The target is an H-type lectin domain-containing protein: MKIQSGTAKAGHNDPDWELHKGHGPRTHRFVVKFPEPFSVPPTVTASLAGFEAQSKELENFRLEVRVVKAEHDKFKLEYKTSGYMKVMNITVTWLAHGA

We start from this antibody Fv, numbered sequentially along each chain: VH: EVQLVESGGGLVQPGGSLRLSCATSGFTDDDGKESWVRQAPGKGLVWIGEVDLDFGTINYTPSLKDQFTISRDNAKNTLYLQMNSLRAEDTAVYYCTRRRNFYLLGKLIQKDYWGQGTLVTVSS VL: DIQMTQSPSSLSASVGDRVTITCRASQDIYEVLNWYQQKPGKAPKLLIYYANNLDSGVPSRFSGSGSGTDFTFTISSLQPEDIATYYCQQLDSKAITFGQGTKLEIK

Predicted complex (target, then binder):
Amino acid sequence: MKIQSGTAKAGHNDPDWELHKGHGPRTHRFVVKFPEPFSVPPTVTASLAGFEAQSKELENFRLEVRVVKAEHDKFKLEYKTSGYMKVMNITVTWLAHGA
Amino acid sequence: EVQLVESGGGLVQPGGSLRLSCATSGFTDDDGKESWVRQAPGKGLVWIGEVDLDFGTINYTPSLKDQFTISRDNAKNTLYLQMNSLRAEDTAVYYCTRRRNFYLLGKLIQKDYWGQGTLVTVSS
Amino acid sequence: DIQMTQSPSSLSASVGDRVTITCRASQDIYEVLNWYQQKPGKAPKLLIYYANNLDSGVPSRFSGSGSGTDFTFTISSLQPEDIATYYCQQLDSKAITFGQGTKLEIK
């Protein structure tokens, strides 16, 4: 049984980041590589640790984080927002365990 | 080993059409962006557009969108550029590229891959 | 479209000189800017990504700085093999754009 963990910080300085522009549903995906590959795809848990966002409107803030896919050497995170929320950066902590 | 190999270039008459192909191999992942970039002789680089391998969305340089169509055959790992109504100013070397980003040990890393290019000449 | 303006268009310098190339964006692109080197007859090669990150295997004499609209690319001590054309590229918008290029020659 192997356990690995880390932090992923992404934001408006990243290429393809659109969460700080426009309005309505917006999505960003990116890949995290494990420092040490697993022998088979592990179980990955990712949790929102923090974010910075702006809004000029009275509205609910909506931000979702999920693991889209885990492979033996990497996993893919997805962030979603909506409304007029301009998400400037997000910090996620993650934990992976498996063989 | 990663390879991007463009093909389909050549001589074409003004007003004609041509389809370029970019065969990709050696990638162990299905993420990133695949793009077409052109360079006229003695001129700078011009990005034409790209496909997002995750979402399948395609974006273009606005001024080129009516003339060029990008598509991808995922089963063949082949990117295409359909060029229509070609003019002399479309004479260029056409590159396909792939870029991907990933985090490793808290650092964002970018990897770029470029083909050798294929020459398209639009001449009477 | 985000327009990228490089200065100068061409440049001659001696081996050992410090070389500086600038790139200006028509709007705020934060730090989402790459620098490429292109030698004659070859495809472009990435040197610096996201304003100031050196790609692996790139010599430390190359560096980048800046944010917002004004960006600088520097070669601290010019070498003969650095003869090339250099391009900046913004990736902040869905329509990626390059600067017009800077041709670098040795005196």
């Amino acid at each position: 049984m192997k356990i690995q963990s880390g932090t992923a910080k992404a934001g408006h300085n990243d290429p393809d980041w659109e969460l700080h522009k426009g309005h309505g549903p917006r999505t960003h995906r990116f890949v995290v590589k494990f420092p040490e590959p697993f022998s088979v795809p592990p179980t990955v848990t990712a949790s929102l640790a923090g974010f910075e966002a702006q809004s000029k409107e009275l509205e609910n803030f909506r931000l979702e984080v999920r693991v889209v896919k885990a492979e033996h050497d990497k996993f893919k995170l997805e962030y979603k927002t909506s409304g007029y929320m301009k998400v400037m950066n997000i910090t996620v902590t993650w934990l992976a365990h498996g063989a | 080993e990663v390879q991007l190999v463009e093909s389909g270039g050549g001589l074409v008459q003004p007003g004609g059409s041509l389809r370029l192909s970019c065969a990709t191999s050696g990638f162990t992942d299905d993420d990133g962006k695949e793009s077409w970039v052109r360079q006229a002789p003695g001129k700078g680089l011009v990005w034409i557009g790209e496909v997002d391998l995750d979402f399948g969305t395609i974006n273009y340089t606005p001024s080129l969108k009516d003339q060029f169509t990008i598509s991808r055959d995922n089963a063949k790992n082949t990117l295409y550029l359909q060029m229509n109504s070609l003019r002399a100013e479309d004479t260029a070397v056409y590159y396909c590229t792939r870029r991907r980003n990933f985090y490793l040990l808290g650092k964002l890393i970018q990897k770029d891959y470029w083909g050798q290019g294929t020459l398209v000449t639009v001449s009477s | 479209d985000i327009q990228m303006t490089q200065s100068p268009s061409s440049l001659s310098a001696s081996v050992g000189d410090r070389v500086t190339i600038t790139c200006r964006a028509s709007q705020d692109i934060y730090e989402v800017l790459n620098w490429y080197q292109q030698k004659p007859g070859k495809a472009p090669k990435l040197l610096i990504y996201y304003a100031n990150n050196l790609d692996s295997g790139v010599p430390s004499r190359f560096s980048g700085s800046g944010s917002g609209t004004d960006f600088t690319f520097t070669i601290s001590s010019l070498q003969p093999e650095d003869i090339a054309t250099y391009y900046c590229q913004q990736l902040d918008s869905k329509a990626i754009t390059f600067g017009q290029g800077t041709k670098l020659e040795i005196k």

Every structure and binding change here is a computational prediction, and none has been confirmed by measurement.

## Candidate 1

Were the binder to take on heavy-chain Y103F and L104N with light-chain L91Q, the predicted result would be a large loss of binding. In the starting CDR-H3, Tyr103 pairs its backbone with target Val31 and Lys33 and hydrogen-bonds to target Lys9 and Asp14. Heavy-chain Leu104 rests on target Lys33, and light-chain Leu91 on target Pro15. Losing a hydroxyl and two hydrophobic side chains may hurt, but the variant cannot be placed reliably.

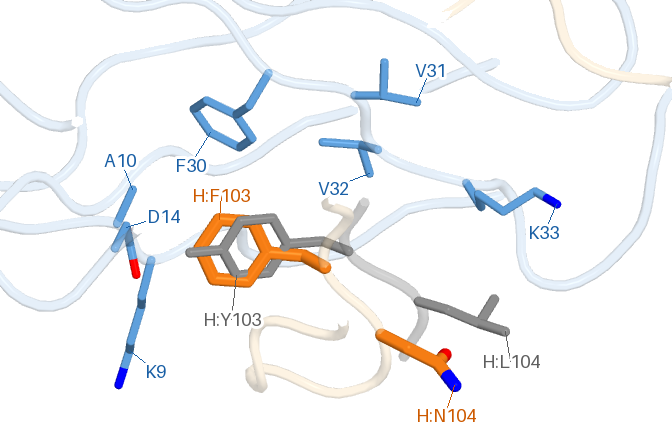
Heavy-chain Y103F and L104N, with old side chains gray, new ones orange, and target residues including Lys9, Asp14 and Lys33 blue. Throughout, dashed lines are the polar contacts of just the one model drawn; the text counts only contacts that most of the models share.

## Candidate 2

If heavy-chain N101I and L104P and light-chain Y30G are engineered in, the target is expected to find a far looser partner. Heavy-chain Asn101 only grazes the target, while light-chain Tyr30 lies against target His12 and His20. No dependable structure emerges, though proline might distort CDR-H3 and glycine might loosen CDR-L1.

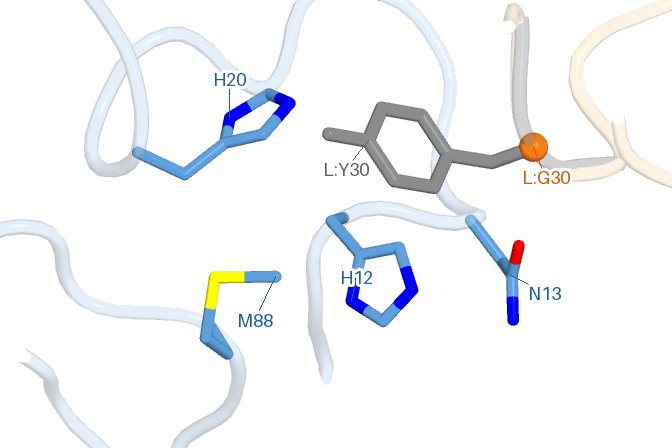
Light-chain Y30G, overlaid on the earlier design's pose, near target His12 and His20.

## Candidate 3

Heavy-chain N101V with light-chain Y30V and Y50E has essentially no effect on predicted binding. Heavy-chain Val101 settles against target Pro15, and light-chain Val30 against target His12 and Asn13. Light-chain position 50 leaves target Pro15 and brings a negative charge near target Asp14, so gains and losses may cancel.

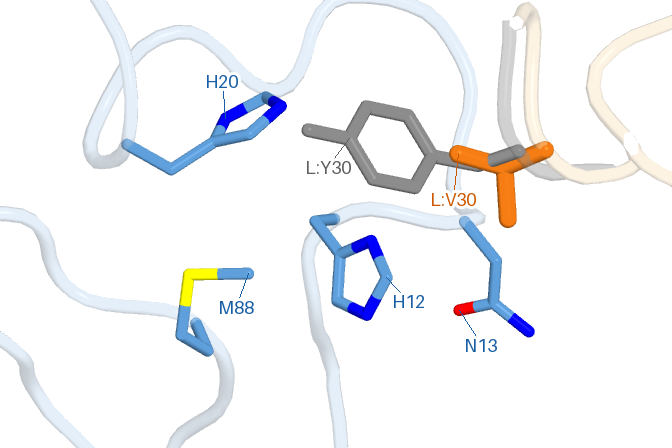
Light-chain Y30V beside target His12, Asn13 and His20.

## Candidate 4

As a variant of the current lead, still the starting design, heavy-chain D29F is modelled as an equally effective binder. This CDR-H1 position trades a salt bridge to target Lys74 for packing across target Val31, Lys69, Glu71, Lys74 and Lys76. The exchange appears even, and the aspartate stays.

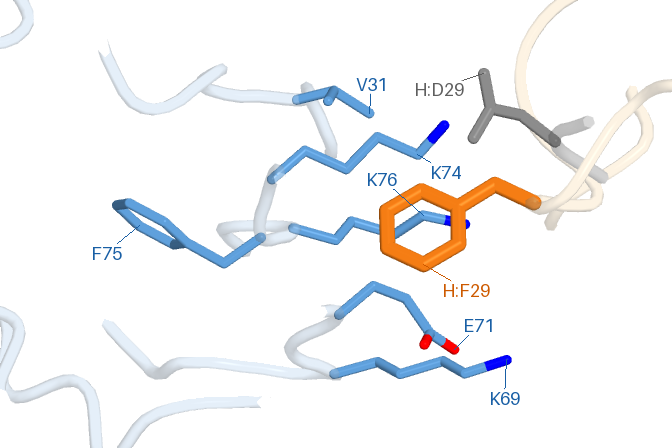
Heavy-chain D29F among target Val31, Glu71 and Lys74.

## Candidate 5

The complex with the heavy-chain D54Y variant is predicted to hold far less tightly than the current lead's. In CDR-H2, Asp54 sits against target Arg29 and Lys76, forming a salt bridge with the lysine. The variant's placement is uncertain, but this basic patch probably prefers a small acid to a bulky neutral ring.

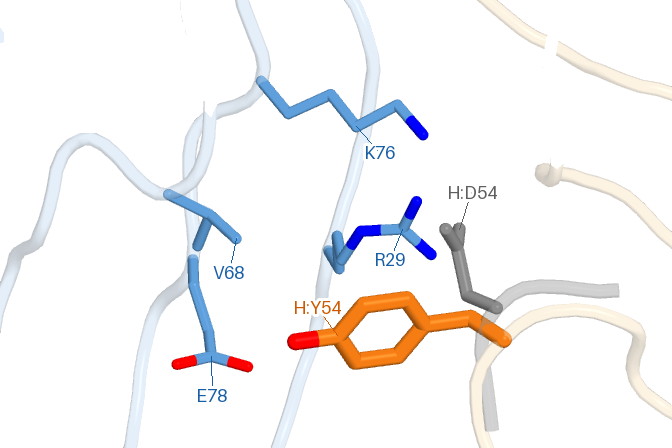
Heavy-chain D54Y near target Arg29 and Lys76.

## Candidate 6

Were the binder to take on heavy-chain R100F, the result would be an improvement in computed binding. Arg100 in CDR-H3 holds a positive charge near target Lys33, whereas phenylalanine makes no lasting target contact. The gain plausibly comes from relieving repulsion, perhaps helped by a new salt bridge between heavy-chain Asp31 and target Lys76. This becomes the current lead.

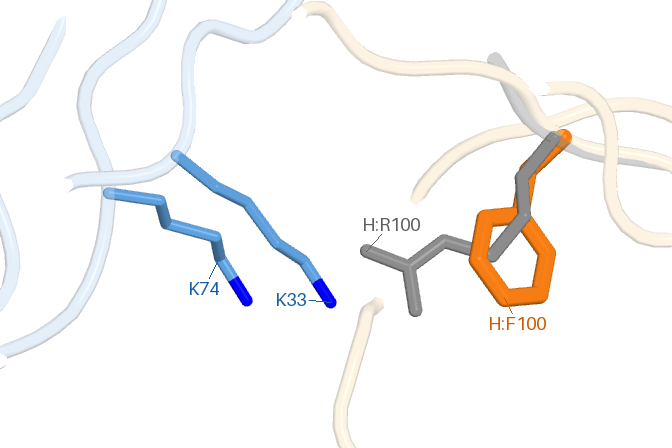
Heavy-chain R100F with target Lys33 and Lys74.

## Candidate 7

If we introduce heavy-chain L105P with light-chain Y30E and D92Q, the target is predicted to find a much looser partner. Heavy-chain Leu105 leans on target Pro35, light-chain Tyr30 covers the patch around target His12, and light-chain Asp92 forms a salt bridge with target Lys21. Each interaction is at risk, but without a trustworthy structure or separate tests we cannot assign blame.

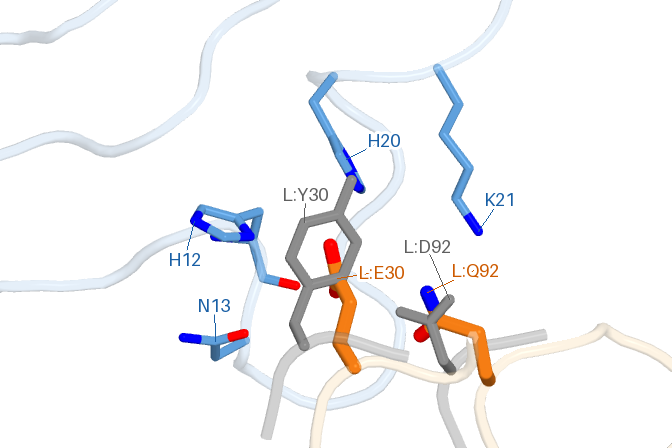
Light-chain Y30E and D92Q near target His12, His20 and Lys21.

## Candidate 8

Light-chain K94R leaves predicted binding about the same. In CDR-L3, arginine keeps lysine's packing against target Glu18 and adds a salt bridge to it. Charge pairs often gain little when they compete with water, which may apply here. The lysine stays.

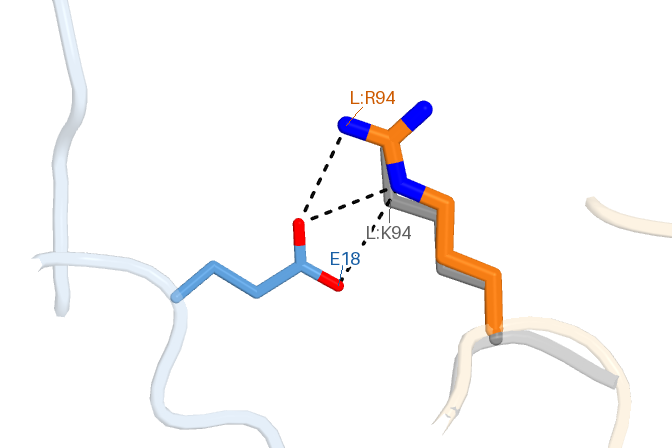
Light-chain K94R beside target Glu18.

## Candidate 9

As a variant of the current lead, light-chain Y50M is a stronger binder in the prediction. The CDR-L2 tyrosine meets only target Pro15, while methionine also reaches target Asn13 and Asp14. Its flexible chain may follow this loop better than a rigid ring does. We carry it forward.

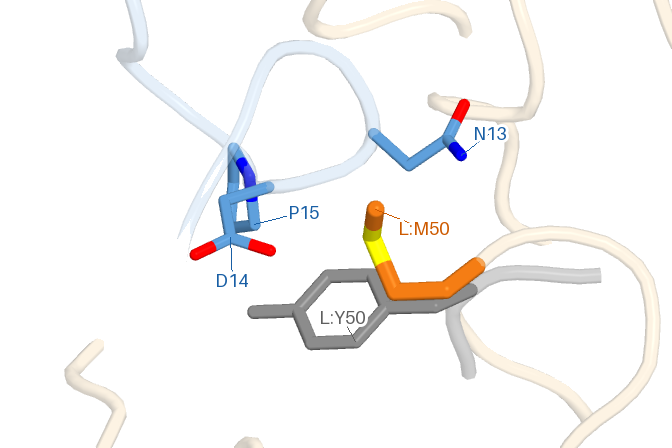
Light-chain Y50M against target Asn13, Asp14 and Pro15.

## Candidate 10

With heavy-chain D29F in this newer background, the modelled complex holds about as tightly as the current lead's. Again broad packing replaces the salt bridge to target Lys74. Touching more of the target brings no clear advantage, and the lead stands.

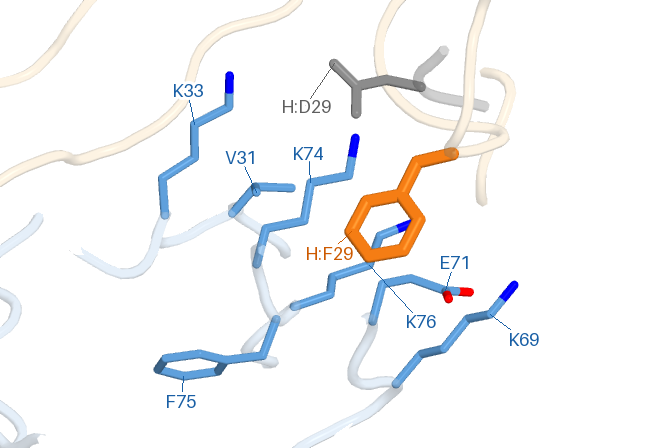
Heavy-chain D29F near target Lys69, Lys74 and Lys76.

## Candidate 11

Were the binder to take on heavy-chain T28Q, we would expect no real change in binding. Thr28 in CDR-H1 only brushes target Lys74, and glutamine finds no stable partner, so little seems to be at stake. We keep threonine.

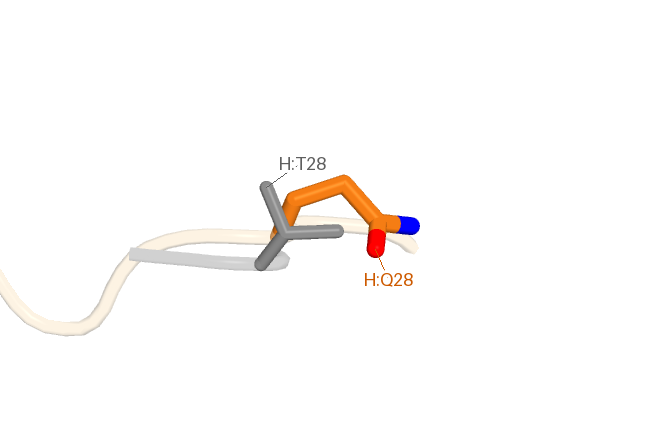
Heavy-chain T28Q, with no target residue close enough to be drawn.

## Candidate 12

If heavy-chain D29F and L104I and light-chain M50Y are engineered in, the target is expected to find a looser partner. Heavy-chain Phe29 packs broadly again, and heavy-chain Ile104 still meets target Lys33, but light-chain Tyr50 retreats to target Pro15 alone. Undoing the earlier methionine gain is the likeliest cause, though the isoleucine is never tested separately.

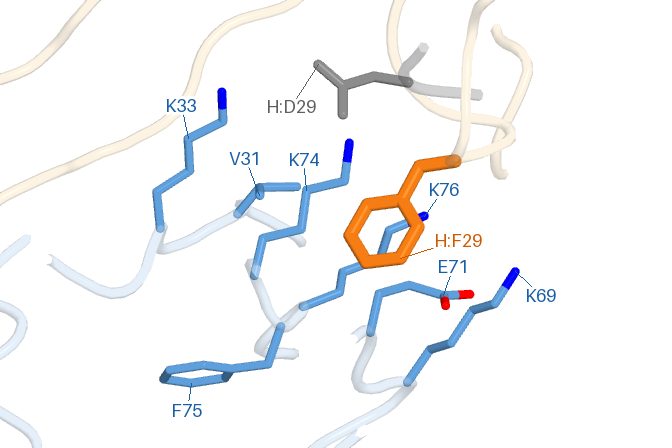
Heavy-chain D29F among target Val31, Lys74 and Phe75.

## Candidate 13

Heavy-chain Y103L and L104Y with light-chain Y30M improve predicted binding. Heavy-chain Leu103 gives up tyrosine's side-chain hydrogen bonds, but keeps the backbone pairing and nestles against target Ala8, Phe30 and Val32. Heavy-chain Tyr104 extends beyond target Lys33 to Phe34 and Pro35, hydrogen-bonding to that proline's backbone. Light-chain Met30 touches target His12 and Asn13, while light-chain Glu31 loses its hold on the latter.

CDR-H3 may now fit the target strand better, although the substitutions arrive together. All three enter the current lead.

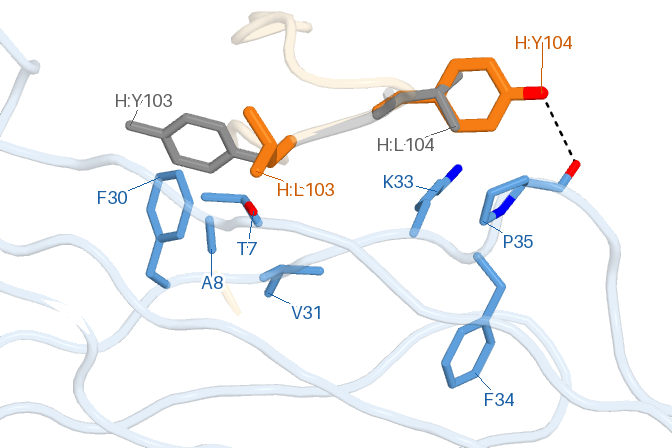
Heavy-chain Y103L and L104Y with target Ala8, Phe30, Lys33 and Pro35.

## Candidate 14

As a variant of the current lead, heavy-chain T28Y is computed to bind about equally well. The threonine now hydrogen-bonds to target Lys74, and tyrosine bonds to target Asp73 instead. That looks like an even swap, and it is not kept.

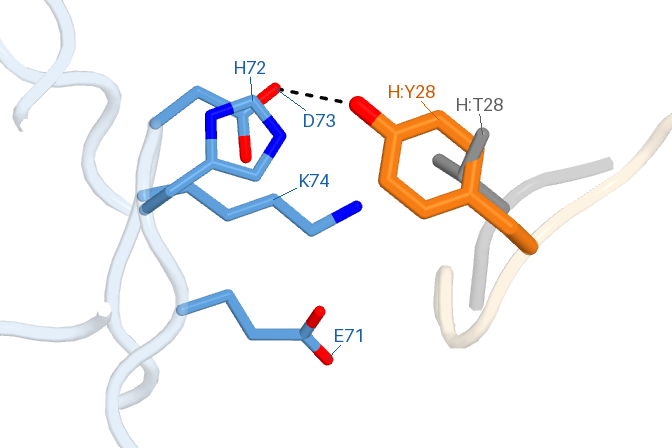
Heavy-chain T28Y near target Asp73 and Lys74.

## Candidate 15

The complex with light-chain V32N is predicted to be about as tight as the current lead's. This CDR-L1 position exchanges packing on target Pro15 for a hydrogen bond to the backbone of target Asn13. Either seems to serve, and valine remains.

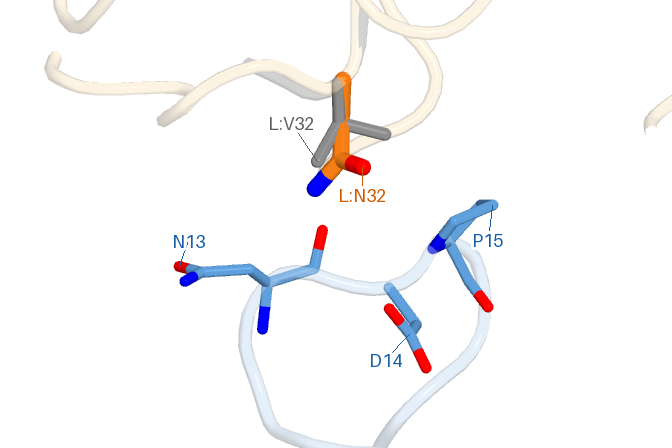
Light-chain V32N beside target Asn13, Asp14 and Pro15.

## Candidate 16

Were the binder to take on light-chain M30Y, predicted binding would hardly change. The restored tyrosine lies against target His12 and His20, and light-chain Glu31 regains target Asn13. Methionine stays, but this reversal suggests that the gain in candidate 13 comes mainly from the heavy-chain pair.

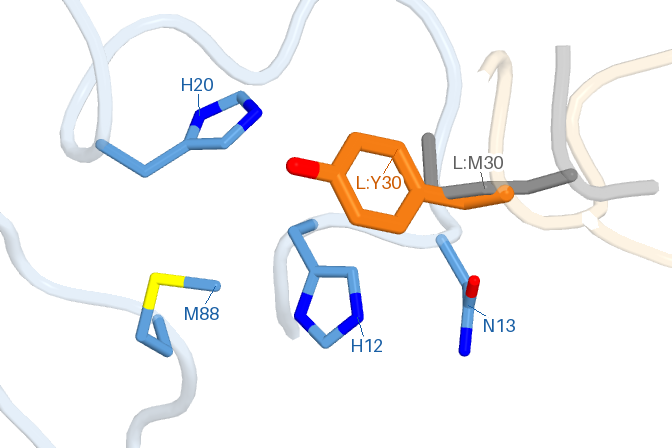
Light-chain M30Y near target His12, Asn13 and His20.

## What this target wants

The best design is candidate 13, predicted to bind far better than the start. It carries heavy-chain R100F, Y103L and L104Y with light-chain Y30M and Y50M.

Here is its sequence: VH: EVQLVESGGGLVQPGGSLRLSCATSGFTDDDGKESWVRQAPGKGLVWIGEVDLDFGTINYTPSLKDQFTISRDNAKNTLYLQMNSLRAEDTAVYYCTRRFNFLYLGKLIQKDYWGQGTLVTVSS VL: DIQMTQSPSSLSASVGDRVTITCRASQDIMEVLNWYQQKPGKAPKLLIYMANNLDSGVPSRFSGSGSGTDFTFTISSLQPEDIATYYCQQLDSKAITFGQGTKLEIK

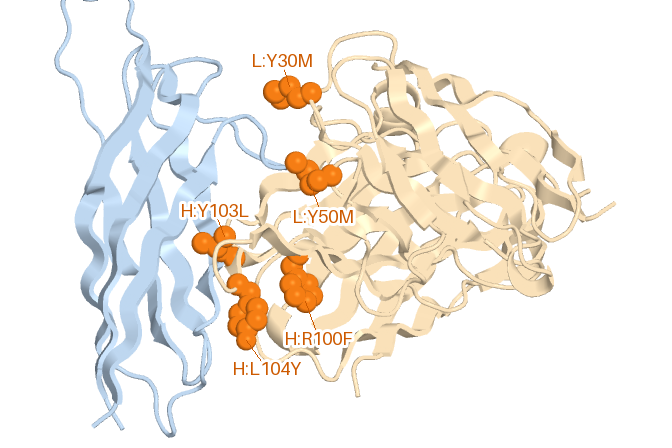
The final complex, with the target pale blue, the binder pale orange, and side chains that differ from the start as orange spheres.

The predictions favor a CDR-H3 that pairs its backbone with target Val31 and Lys33, with hydrophobic and aromatic side chains at heavy-chain positions 102 to 105. Leucine at 103 with tyrosine at 104 is the best combination tried. They also favor neutral phenylalanine over arginine at heavy-chain position 100, and flexible methionine at light-chain position 50, against target Pro15.

Around that core, the models support keeping heavy-chain Asp54 beside target Arg29 and Lys76. Heavy-chain Lys33 and Arg99 form salt bridges with target Asp16, though neither is varied. Heavy-chain positions 28 and 29 and light-chain positions 30, 32 and 94 accept some changes without benefit.

What the predictions discourage is a bulky neutral replacement for heavy-chain Asp54 and, apparently, positive charge near target Lys33. Prolines at heavy-chain 104 or 105, and asparagine at 104, also deserve caution, although each appears only alongside other substitutions.